# Reading an antibody interface with malonate decarboxylase acyl carrier protein

A glutamate on one strand of malonate decarboxylase acyl carrier protein offers a binder both a backbone to hydrogen-bond with and a negative charge to pair with. This tutorial follows a ranked series of antibody Fv variants modelled against the surface around it. Every structure and every verdict on binding here comes from computation, with no experiment behind it.

Target sequence: MEILNFEFPSSKVKARRAHVGVVGSGDLEILMEPSVDGETRVTIQTSVTGFVDTWKAVIERFLQQHPEAANIEIHDFGATPGTVALRLQQAVEVSKS

Starting design: VH: QVQLVQSGAEVKKPGSSVKVSCKASGGYFDLHSIHWVRQAPGQGLEWIGRIGLLLTKTNYNQKFKGRATITADKSTSTAYMELSSLRSEDTAVYYCARRANDTGSLLDYWGQGTLVTVSS VL: QIQLTQSPSSLSASVGDRVTITCSASSSINYVYWYQQKPGKAPKAWIYYTNKLASGVPSRFSGSGSGTDYTLTISSLQPEDFATYYCQQHRNSLFTFGGGTKVEIK

Here is the predicted structure of the unmutated complex.
């Protein structure tokens, strides 16, 4: 198990909490909440170690497209980068409604 | 274990510049921000600015905009703070710092400090 | 830019006293962070998210507040609590420190 923490300055604050995904092999769970200080923070707990650069790339791309400040918790059970991107986009959509 | 090791003390003349380095070890450099804070003798803490490394973004205390430049070299895990047009009131200990995980904006990891003395 | 004003700037108190330090913001903020600094040392992280103790901080310390007004309280002052305490805020990717409160033991 590996825990990764990311920090990124952001200019907007989301008002709505989102919880998406499932605890299961090859998937992930995401909790996304408003960040009140203007920083986005991502905490990743993953069952698969050694993929820091892959996580960095996925998170970097997501943050470039979604500048709203959020606290994001990810519990990963071996999801592919495509599944991670899908669940992150789903969380953004839920946080808007 | 995260460690921040700074460059050594410097003595500078008014009008010159100083560049202080901060080498990080024991963690993932690119995932975090490095902050610069100074403290003049007998005075309080003063935030200079920060560099966020994931998408390289800087933020500065307005007091230092135009004089302070914060940069980083990801290949050596080193952040830099350059302060130009030095004056005697810039004499201070300069710290680099970063936060621990899950403590919000608390700066838990601090470098040892770099004394910069500005005198004629 | 948010200004933080700490008061008092210094105080003297006896071992066992209840000590309260205030930190006032020029406009509303969400959280305050506190540091303890002893002479010749880098600051130590002390309180985060207004009221949560950093690792190793004694339970006699507490934090409270909201909006513009925040406090750090020492319920029973001990000799090792001699230090300067700084508040700090973070909003819009900008950090501000208070001016500090020096606590001296009588």
């Amino acid at each position: 198990m590996e825990i990764l923490n990311f920090e990124f300055p952001s200019s907007k604050v989301k008002a709505r909490r989102a919880h998406v995904g499932v605890v299961g092999s090859g998937d992930l769970e995401i909790l996304m909440e408003p960040s009140v200080d203007g920083e986005t923070r991502v905490t990743i707990q993953t069952s698969v170690t050694g993929f820091v650069d892959t996580w960095k790339a996925v998170i970097e791309r997501f943050l470039q497209q979604h500048p709203e400040a959020a606290n994001i918790e990810i519990h990963d059970f071996g999801a592919t980068p495509g599944t991670v991107a899908l669940r992150l986009q789903q969380a953004v959509e839920v946080s808007k409604s | 274990q995260v460690q921040l090791v700074q460059s050594g003390a410097e003595v500078k003349k008014p009008g010159s510049s100083v560049k202080v380095s901060c080498k990080a070890s024991g963690g993932y450099f690119d995932l975090h921000s490095i902050h610069w804070v100074r403290q003049a003798p007998g005075q309080g803490l003063e935030w200079i600015g920060r560099i966020g490394l994931l998408l390289t973004k800087t933020n500065y205390n307005q007091k230092f905009k135009g004089r302070a430049t914060i940069t980083a070299d990801k290949s050596t895990s080193t952040a830099y703070m350059e302060l130009s047009s030095l004056r005697s009131e810039d004499t201070a200990v300069y710290y680099c710092a970063r936060r621990a995980n899950d403590t919000g904006s608390l700066l838990d990891y601090w470098g040892q400090g770099t004394l910069v003395t500005v005198s004629s | 830019q948010i200004q933080l004003t700490q008061s008092p700037s210094s105080l003297s108190a006896s071992v066992g006293d209840r000590v309260t330090i205030t930190c006032s913001a020029s406009s509303s903020i969400n959280y305050v962070y506190w540091y303890q600094q002893k002479p010749g040392k880098a600051p130590k992280a002390w309180i985060y998210y207004t009221n949560k103790l950093a690792s190793g901080v004694p339970s006699r310390f507490s934090g409270s507040g909201s909006g513009t007004d925040y406090t750090l309280t020492i319920s029973s002052l001990q000799p090792e609590d001699f230090a300067t305490y700084y508040c700090q805020q973070h909003r819009n990717s900008l950090f501000t420190f208070g001016g500090g409160t020096k606590v001296e033991i009588k």

The prefixes H: and L: mark the binder's heavy and light chains, and unprefixed residues belong to the target. Numbering is sequential along each chain and follows no antibody scheme.

In the starting model, CDR-H1 lies along the strand carrying that glutamate, E7, and CDR-H2 reaches P9 and the helix bearing K56, E60 and Q64. CDR-H3 meets N5, E7 and R41, while the light chain covers V36, D37 and E39. Each step is compared with the parent, meaning the best design so far, and its mutations are kept only if the variant ranks higher.

## Step 1: L:R91Y

Is L:R91Y likely to harm binding?

Result: No, it is predicted to be neutral. The CDR-L3 arginine only grazes D37, and tyrosine does the same. With no salt bridge to lose, the positive charge appears dispensable. The parent is unchanged.

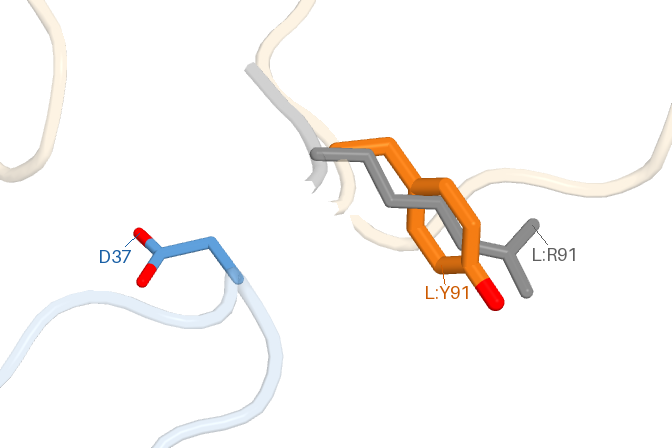
L:R91Y beside D37, with the old side chain in gray, the new one in orange and target residues in blue. Each close-up shows one of several predicted models, with close polar atoms joined by dashes; only those that persist from model to model count as bonds in the text.

## Step 2: L:N30Y

What happens to affinity when L:N30Y is introduced?

Result: Predicted affinity holds steady. Either side chain at this CDR-L1 position rests against V36. Hydrogen bonds from H:S105 and the L:N92 backbone to D37 disappear, as does that from L:S93 to E39, without evident net cost. The mutation is not kept.

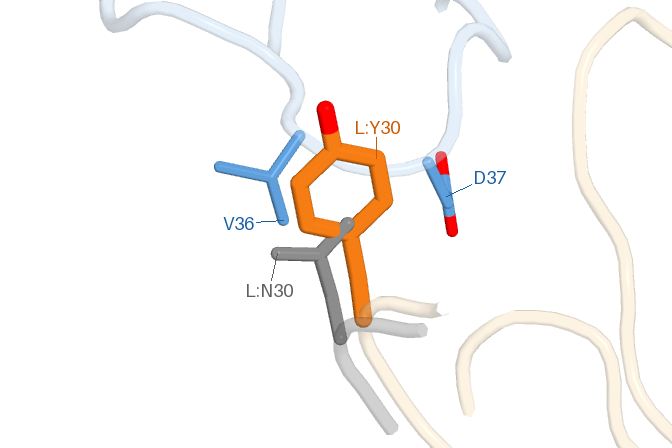
L:N30Y with target residues V36 and D37.

## Step 3: H:L31D

How does H:L31D compare with the parent?

Result: It is predicted to fall far short. In the parent, this CDR-H1 leucine nestles against N5, F6 and K56 while its backbone bonds to that of E7. The variant cannot be placed reliably, but burying a carboxylate where a hydrophobic side chain fits is a plausible cause.

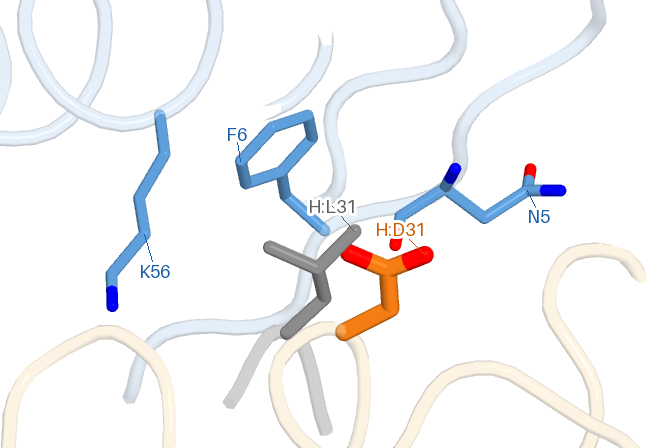
H:L31D laid onto the parent's pose, with N5, F6 and K56.

## Step 4: H:R50H + H:R99D

What is H:R50H + H:R99D likely to do to binding?

Result: It is expected to diminish binding greatly. H:R50 in CDR-H2 forms a salt bridge with E39, and H:R99 in CDR-H3 forms one with E7. Histidine is shorter and mostly neutral, and aspartate would repel E7. Lost charge pairing is the likely explanation, though the new pose is uncertain and the mutations cannot be judged separately.

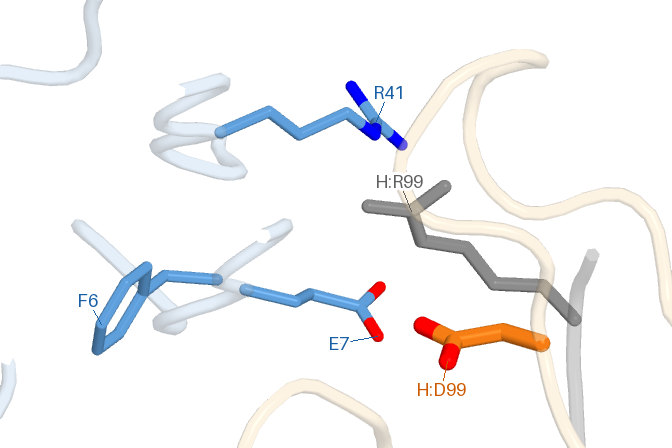
H:R99D laid onto the parent's pose, with F6, E7 and R41.

## Step 5: L:H90Y

Is L:H90Y likely to be harmful to binding?

Result: Yes, it is predicted to be harmful. The CDR-L3 histidine sits against D37 and E39 and hydrogen-bonds to the latter. Tyrosine may be too long for that space, although the model gives no trustworthy pose to confirm this.

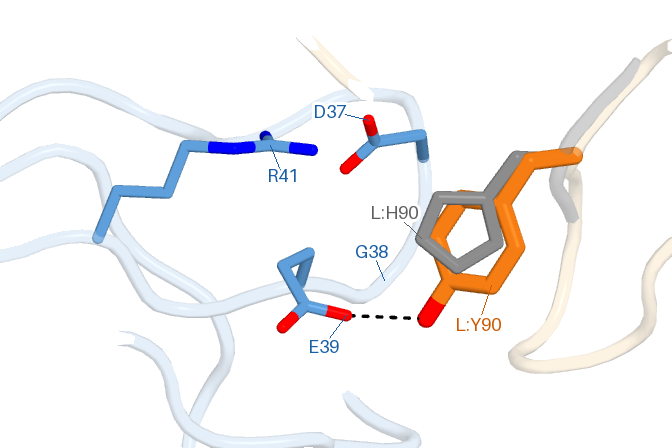
L:H90Y among D37, G38, E39 and R41.

## Step 6: H:D102K

What happens to affinity with H:D102K?

Result: Computed affinity stays about the same. This CDR-H3 aspartate only brushes N5 and T43, and lysine brushes T43 alone, so charge seems to matter little here. The variant also loses H:H32 packing on N5, L:Y31 packing on V36 and the L:S93 bond to E39. The parent stays.

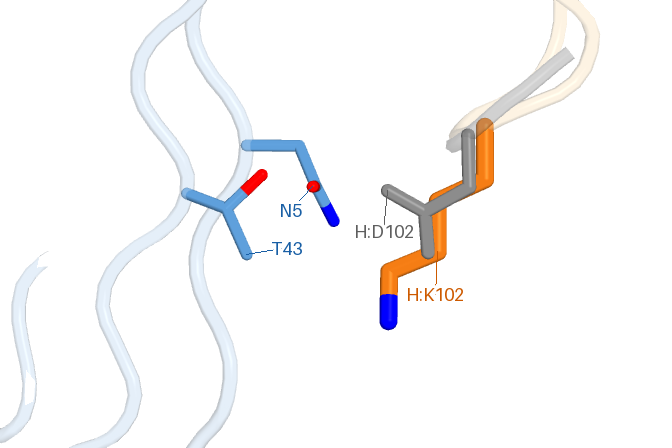
H:D102K near N5 and T43.

## Step 7: H:L55H

How does H:L55H fare against the parent?

Result: It is predicted to underperform. The CDR-H2 leucine lies on the helix, against E60, L63 and Q64. A rigid, polar ring may suit L63 and the aliphatic parts of its neighbours less well, but the variant's placement is unresolved.

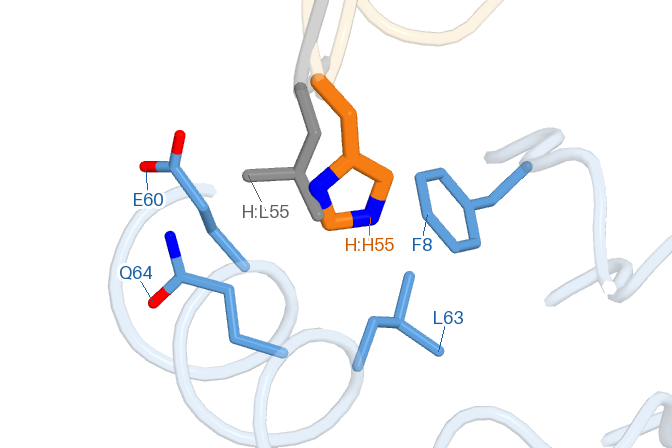
H:L55H laid onto the parent's pose, with F8, E60, L63 and Q64.

## Step 8: H:K57W + H:S105K

What is H:K57W + H:S105K likely to do?

Result: It is expected to weaken binding. H:K57 in CDR-H2 leans on P9, and the small H:S105 in CDR-H3 hydrogen-bonds to D37 and R41. Both mutations add bulk, and the new lysine could bring a like charge near R41. Either might be responsible, and no dependable pose emerges.

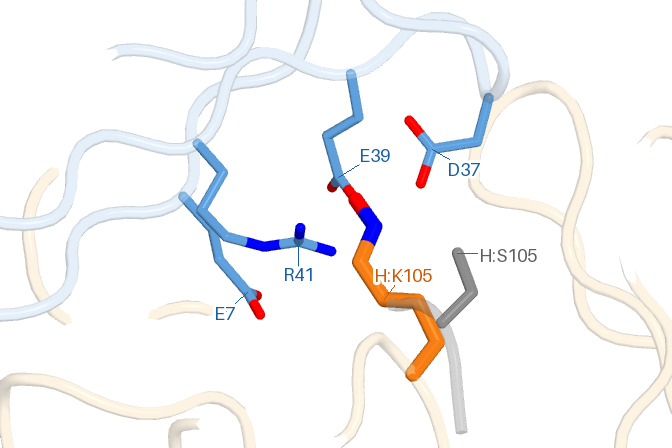
H:S105K with E7, D37, E39 and R41.

## Step 9: H:R99K

Is H:R99K likely to hurt binding?

Result: Yes, modelled binding is weaker. The arginine lies against E7 and R41 and forms a salt bridge with E7. Lysine keeps the charge, which suggests that arginine's reach or flat guanidinium group also matters. The variant's geometry is too uncertain to say more.

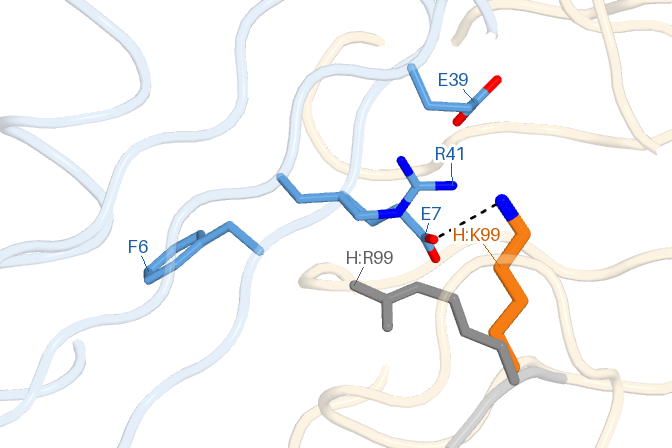
H:R99K with F6, E7, E39 and R41.

## Step 10: H:T58I + L:H90N

What happens to affinity when H:T58I + L:H90N is introduced?

Result: Predicted affinity rises sharply, and this variant becomes the parent. L:N90 gives up histidine's contacts with E39, stays against D37 and gains a hydrogen bond to it. Position H:58 in CDR-H2 makes no lasting target contact before or after.

Elsewhere, H:S33 gains a hydrogen bond to E7 and H:K57 reaches F8, while H:S105 lets go of D37 and L:Y31 of V36. The smaller asparagine may let the binder settle differently, or isoleucine may support its loop. Neither mutation is tested alone, so the credit belongs to the pair.

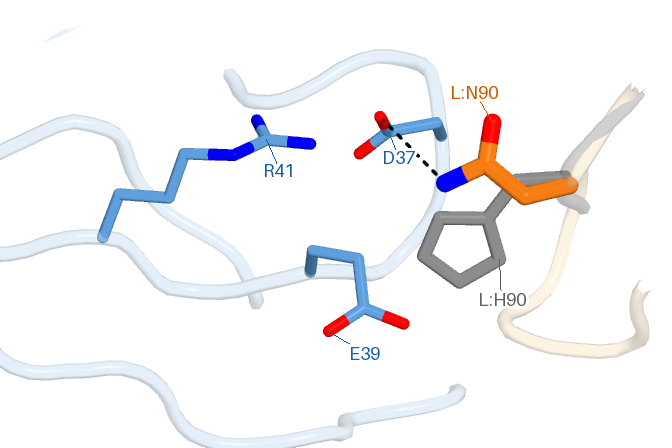
L:H90N beside D37, E39 and R41.

## Step 11: H:H32Y + L:S93H

How does H:H32Y + L:S93H compare with the parent?

Result: It is computed to perform worse. Tyrosine at H:32 in CDR-H1 keeps the packing on N5. Histidine at L:93 in CDR-L3 retains hydrogen bonds to G38 and E39, adds one to the S10 backbone and presses on P9 and G38. However, L:93 and L:N92 lose their backbone bonds with D37, and L:N90 stops packing there. That loosening may outweigh the gains, though H:H32Y could also contribute.

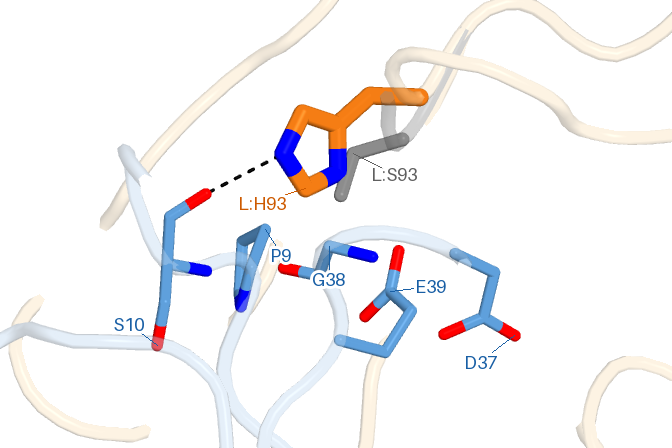
L:S93H with P9, S10, D37, G38 and E39.

## Step 12: H:G52A

What is H:G52A likely to do to binding?

Result: It is predicted to enhance binding and is carried forward. Glycine at this CDR-H2 position hardly reaches P9, whereas alanine's methyl group packs against the ring, probably filling a small gap. H:N59 also comes to rest on P9, and H:L55 trades its L63 contact for a backbone hydrogen bond to E60.

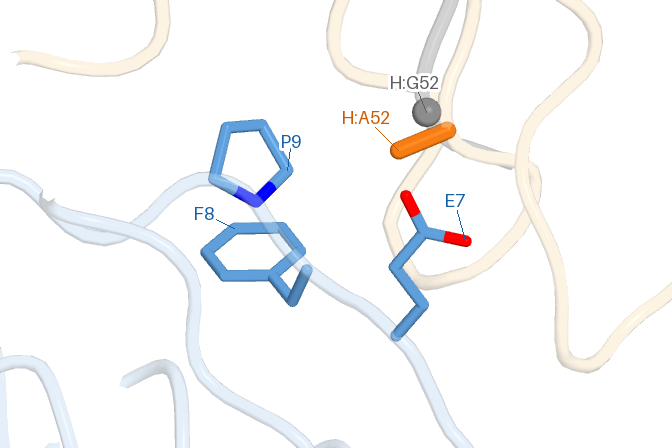
H:G52A next to E7, F8 and P9.

## Step 13: L:R91Y

Is L:R91Y likely to harm binding in the current parent?

Result: No, it is predicted to help, and it is kept. Arginine skims only D37, while tyrosine also skims V13 and V36, and H:L31 picks up packing on N5. Such light contacts do not fully explain the gain. The same mutation is neutral in step 1, so its value appears to depend on the mutations adopted since.

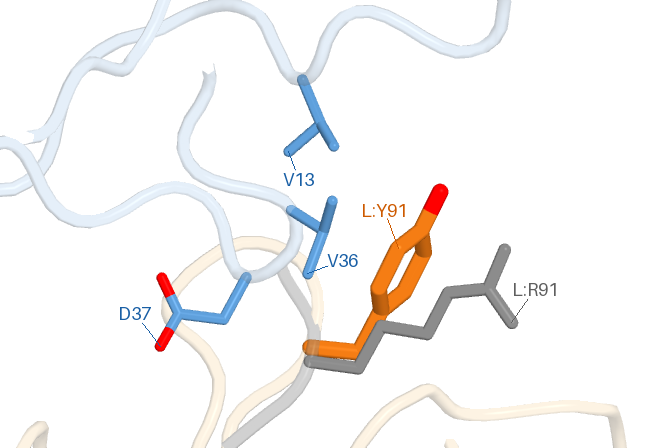
L:R91Y with V13, V36 and D37.

## Step 14: H:D30T + L:Y91K

What happens to affinity with H:D30T + L:Y91K?

Result: Predicted affinity falls. H:D30 in CDR-H1 forms a salt bridge with K56, which neutral threonine scarcely touches, although H:L54 now packs there. Lysine at L:91 keeps only a glancing contact with D37. The lost bridge is a plausible cost, but so is removing the tyrosine just adopted.

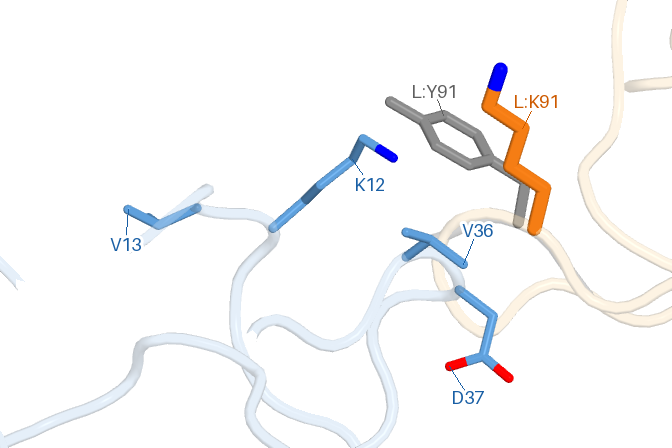
L:Y91K with K12, V13, V36 and D37.

## Step 15: H:Y28I + L:N92I

How does H:Y28I + L:N92I fare against the parent?

Result: It is predicted to underperform by a wide margin. H:Y28 in CDR-H1 hydrogen-bonds to E2 and spans L4 and V52, whereas isoleucine reaches only V52. L:I92 in CDR-L3 preserves the backbone bond with D37. Also lost are H:L54 packing on F8 and the hydrogen bonds from H:H32 to N5 and H:L55 to E60. The contacts point toward the missing tyrosine, but the pair does not isolate it.

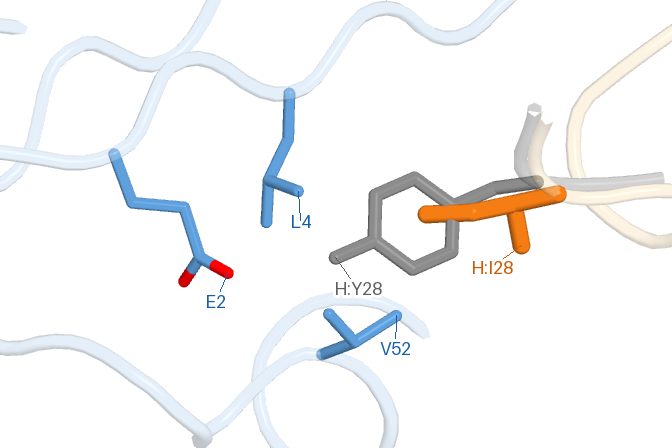
H:Y28I with E2, L4 and V52.

## Step 16: L:N30Y

What is L:N30Y likely to do to binding in the current parent?

Result: Little or nothing, the model predicts. Tyrosine stays against V36 and adds packing on R16, but forfeits asparagine's hydrogen bond to the V36 backbone. The changes may cancel, and the parent keeps L:N30.

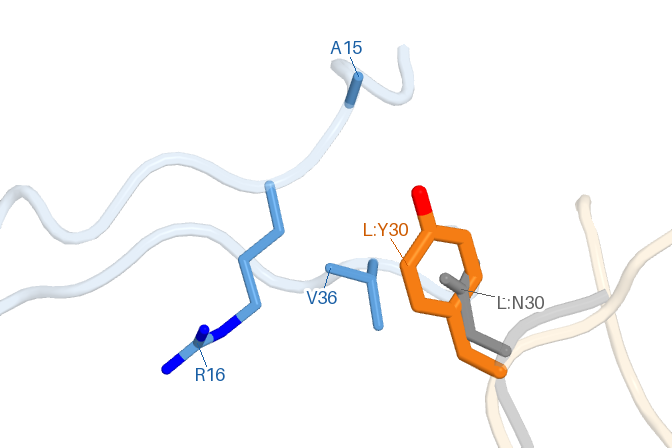
L:N30Y with A15, R16 and V36.

## Step 17: L:S93G

Is L:S93G likely to be harmful to binding?

Result: Yes, weaker binding is predicted. Serine touches P9 and hydrogen-bonds to E39 and the backbones of D37 and G38. Glycine, flexible and lacking a hydroxyl, merely grazes P9 and E39. L:N90 now packs and bonds with E39, apparently without making up the loss. Farther away, H:L31 loses its packing on N5, H:L54 its packing on F8 and H:L55 its bond to E60.

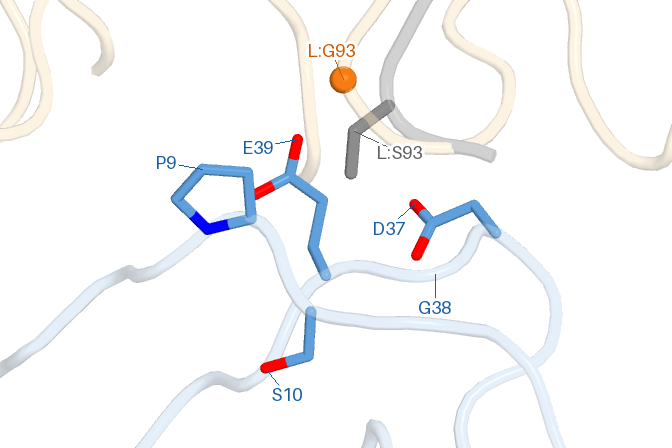
L:S93G with P9, S10, D37, G38 and E39.

## Step 18: H:R50S + L:Y91L

What happens to affinity when H:R50S + L:Y91L is introduced?

Result: Predicted affinity falls steeply. In this parent, H:R50 forms salt bridges with E7 and E39 and packs on P9, whereas serine makes no stable contact. Leucine at L:91 packs on D37, which tyrosine only brushes.

H:H32 and the H:S33 backbone gain bonds to E7, but H:L54 leaves F8, and H:K57 and H:R99 lose bonds to the target backbone. Losing the arginine probably matters, consistent with step 4, though both steps include a second mutation.

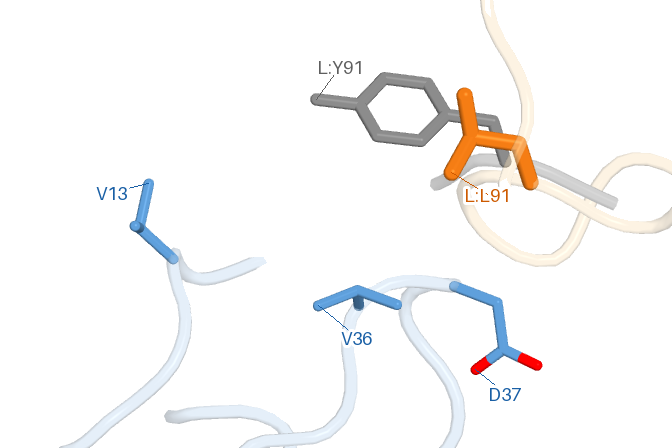
L:Y91L with V13, V36 and D37.

## The resulting design: H:G52A + H:T58I + L:H90N + L:R91Y

The best design overall is the parent formed in step 13. It ranks far above the start in predicted binding, and its interface is modelled with confidence.

Final design: VH: QVQLVQSGAEVKKPGSSVKVSCKASGGYFDLHSIHWVRQAPGQGLEWIGRIALLLTKINYNQKFKGRATITADKSTSTAYMELSSLRSEDTAVYYCARRANDTGSLLDYWGQGTLVTVSS VL: QIQLTQSPSSLSASVGDRVTITCSASSSINYVYWYQQKPGKAPKAWIYYTNKLASGVPSRFSGSGSGTDYTLTISSLQPEDFATYYCQQNYNSLFTFGGGTKVEIK

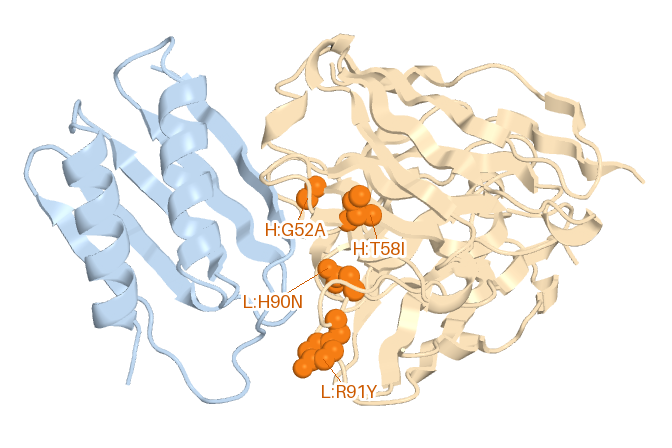
The whole final complex, with the target in pale blue, the binder in pale orange and side chains that differ from the start as orange spheres.

## What this target wants from a binder

At the acidic centre, the predictions favor arginines at H:50 and H:99, facing E7 and E39. Around them they favor aliphatic packing: leucine at H:31 against F6, leucine at H:55 on the helix and alanine at H:52 against P9. Paired mutations also suggest keeping tyrosine at H:28 for E2, L4 and V52, and an acid at H:30 opposite K56.

Along D37 to E39, the models prefer compact polar residues, namely serine at L:93 and asparagine at L:90, the latter accompanied by isoleucine at H:58. Tyrosine at L:91 helps once the other retained mutations are present. L:30 and H:102 tolerate the replacements tried.

The predictions argue against putting an acid at H:31 or a polar ring at H:55, replacing the central arginines (even with lysine at H:99), adding bulk at L:90, or stripping the side chain from L:93.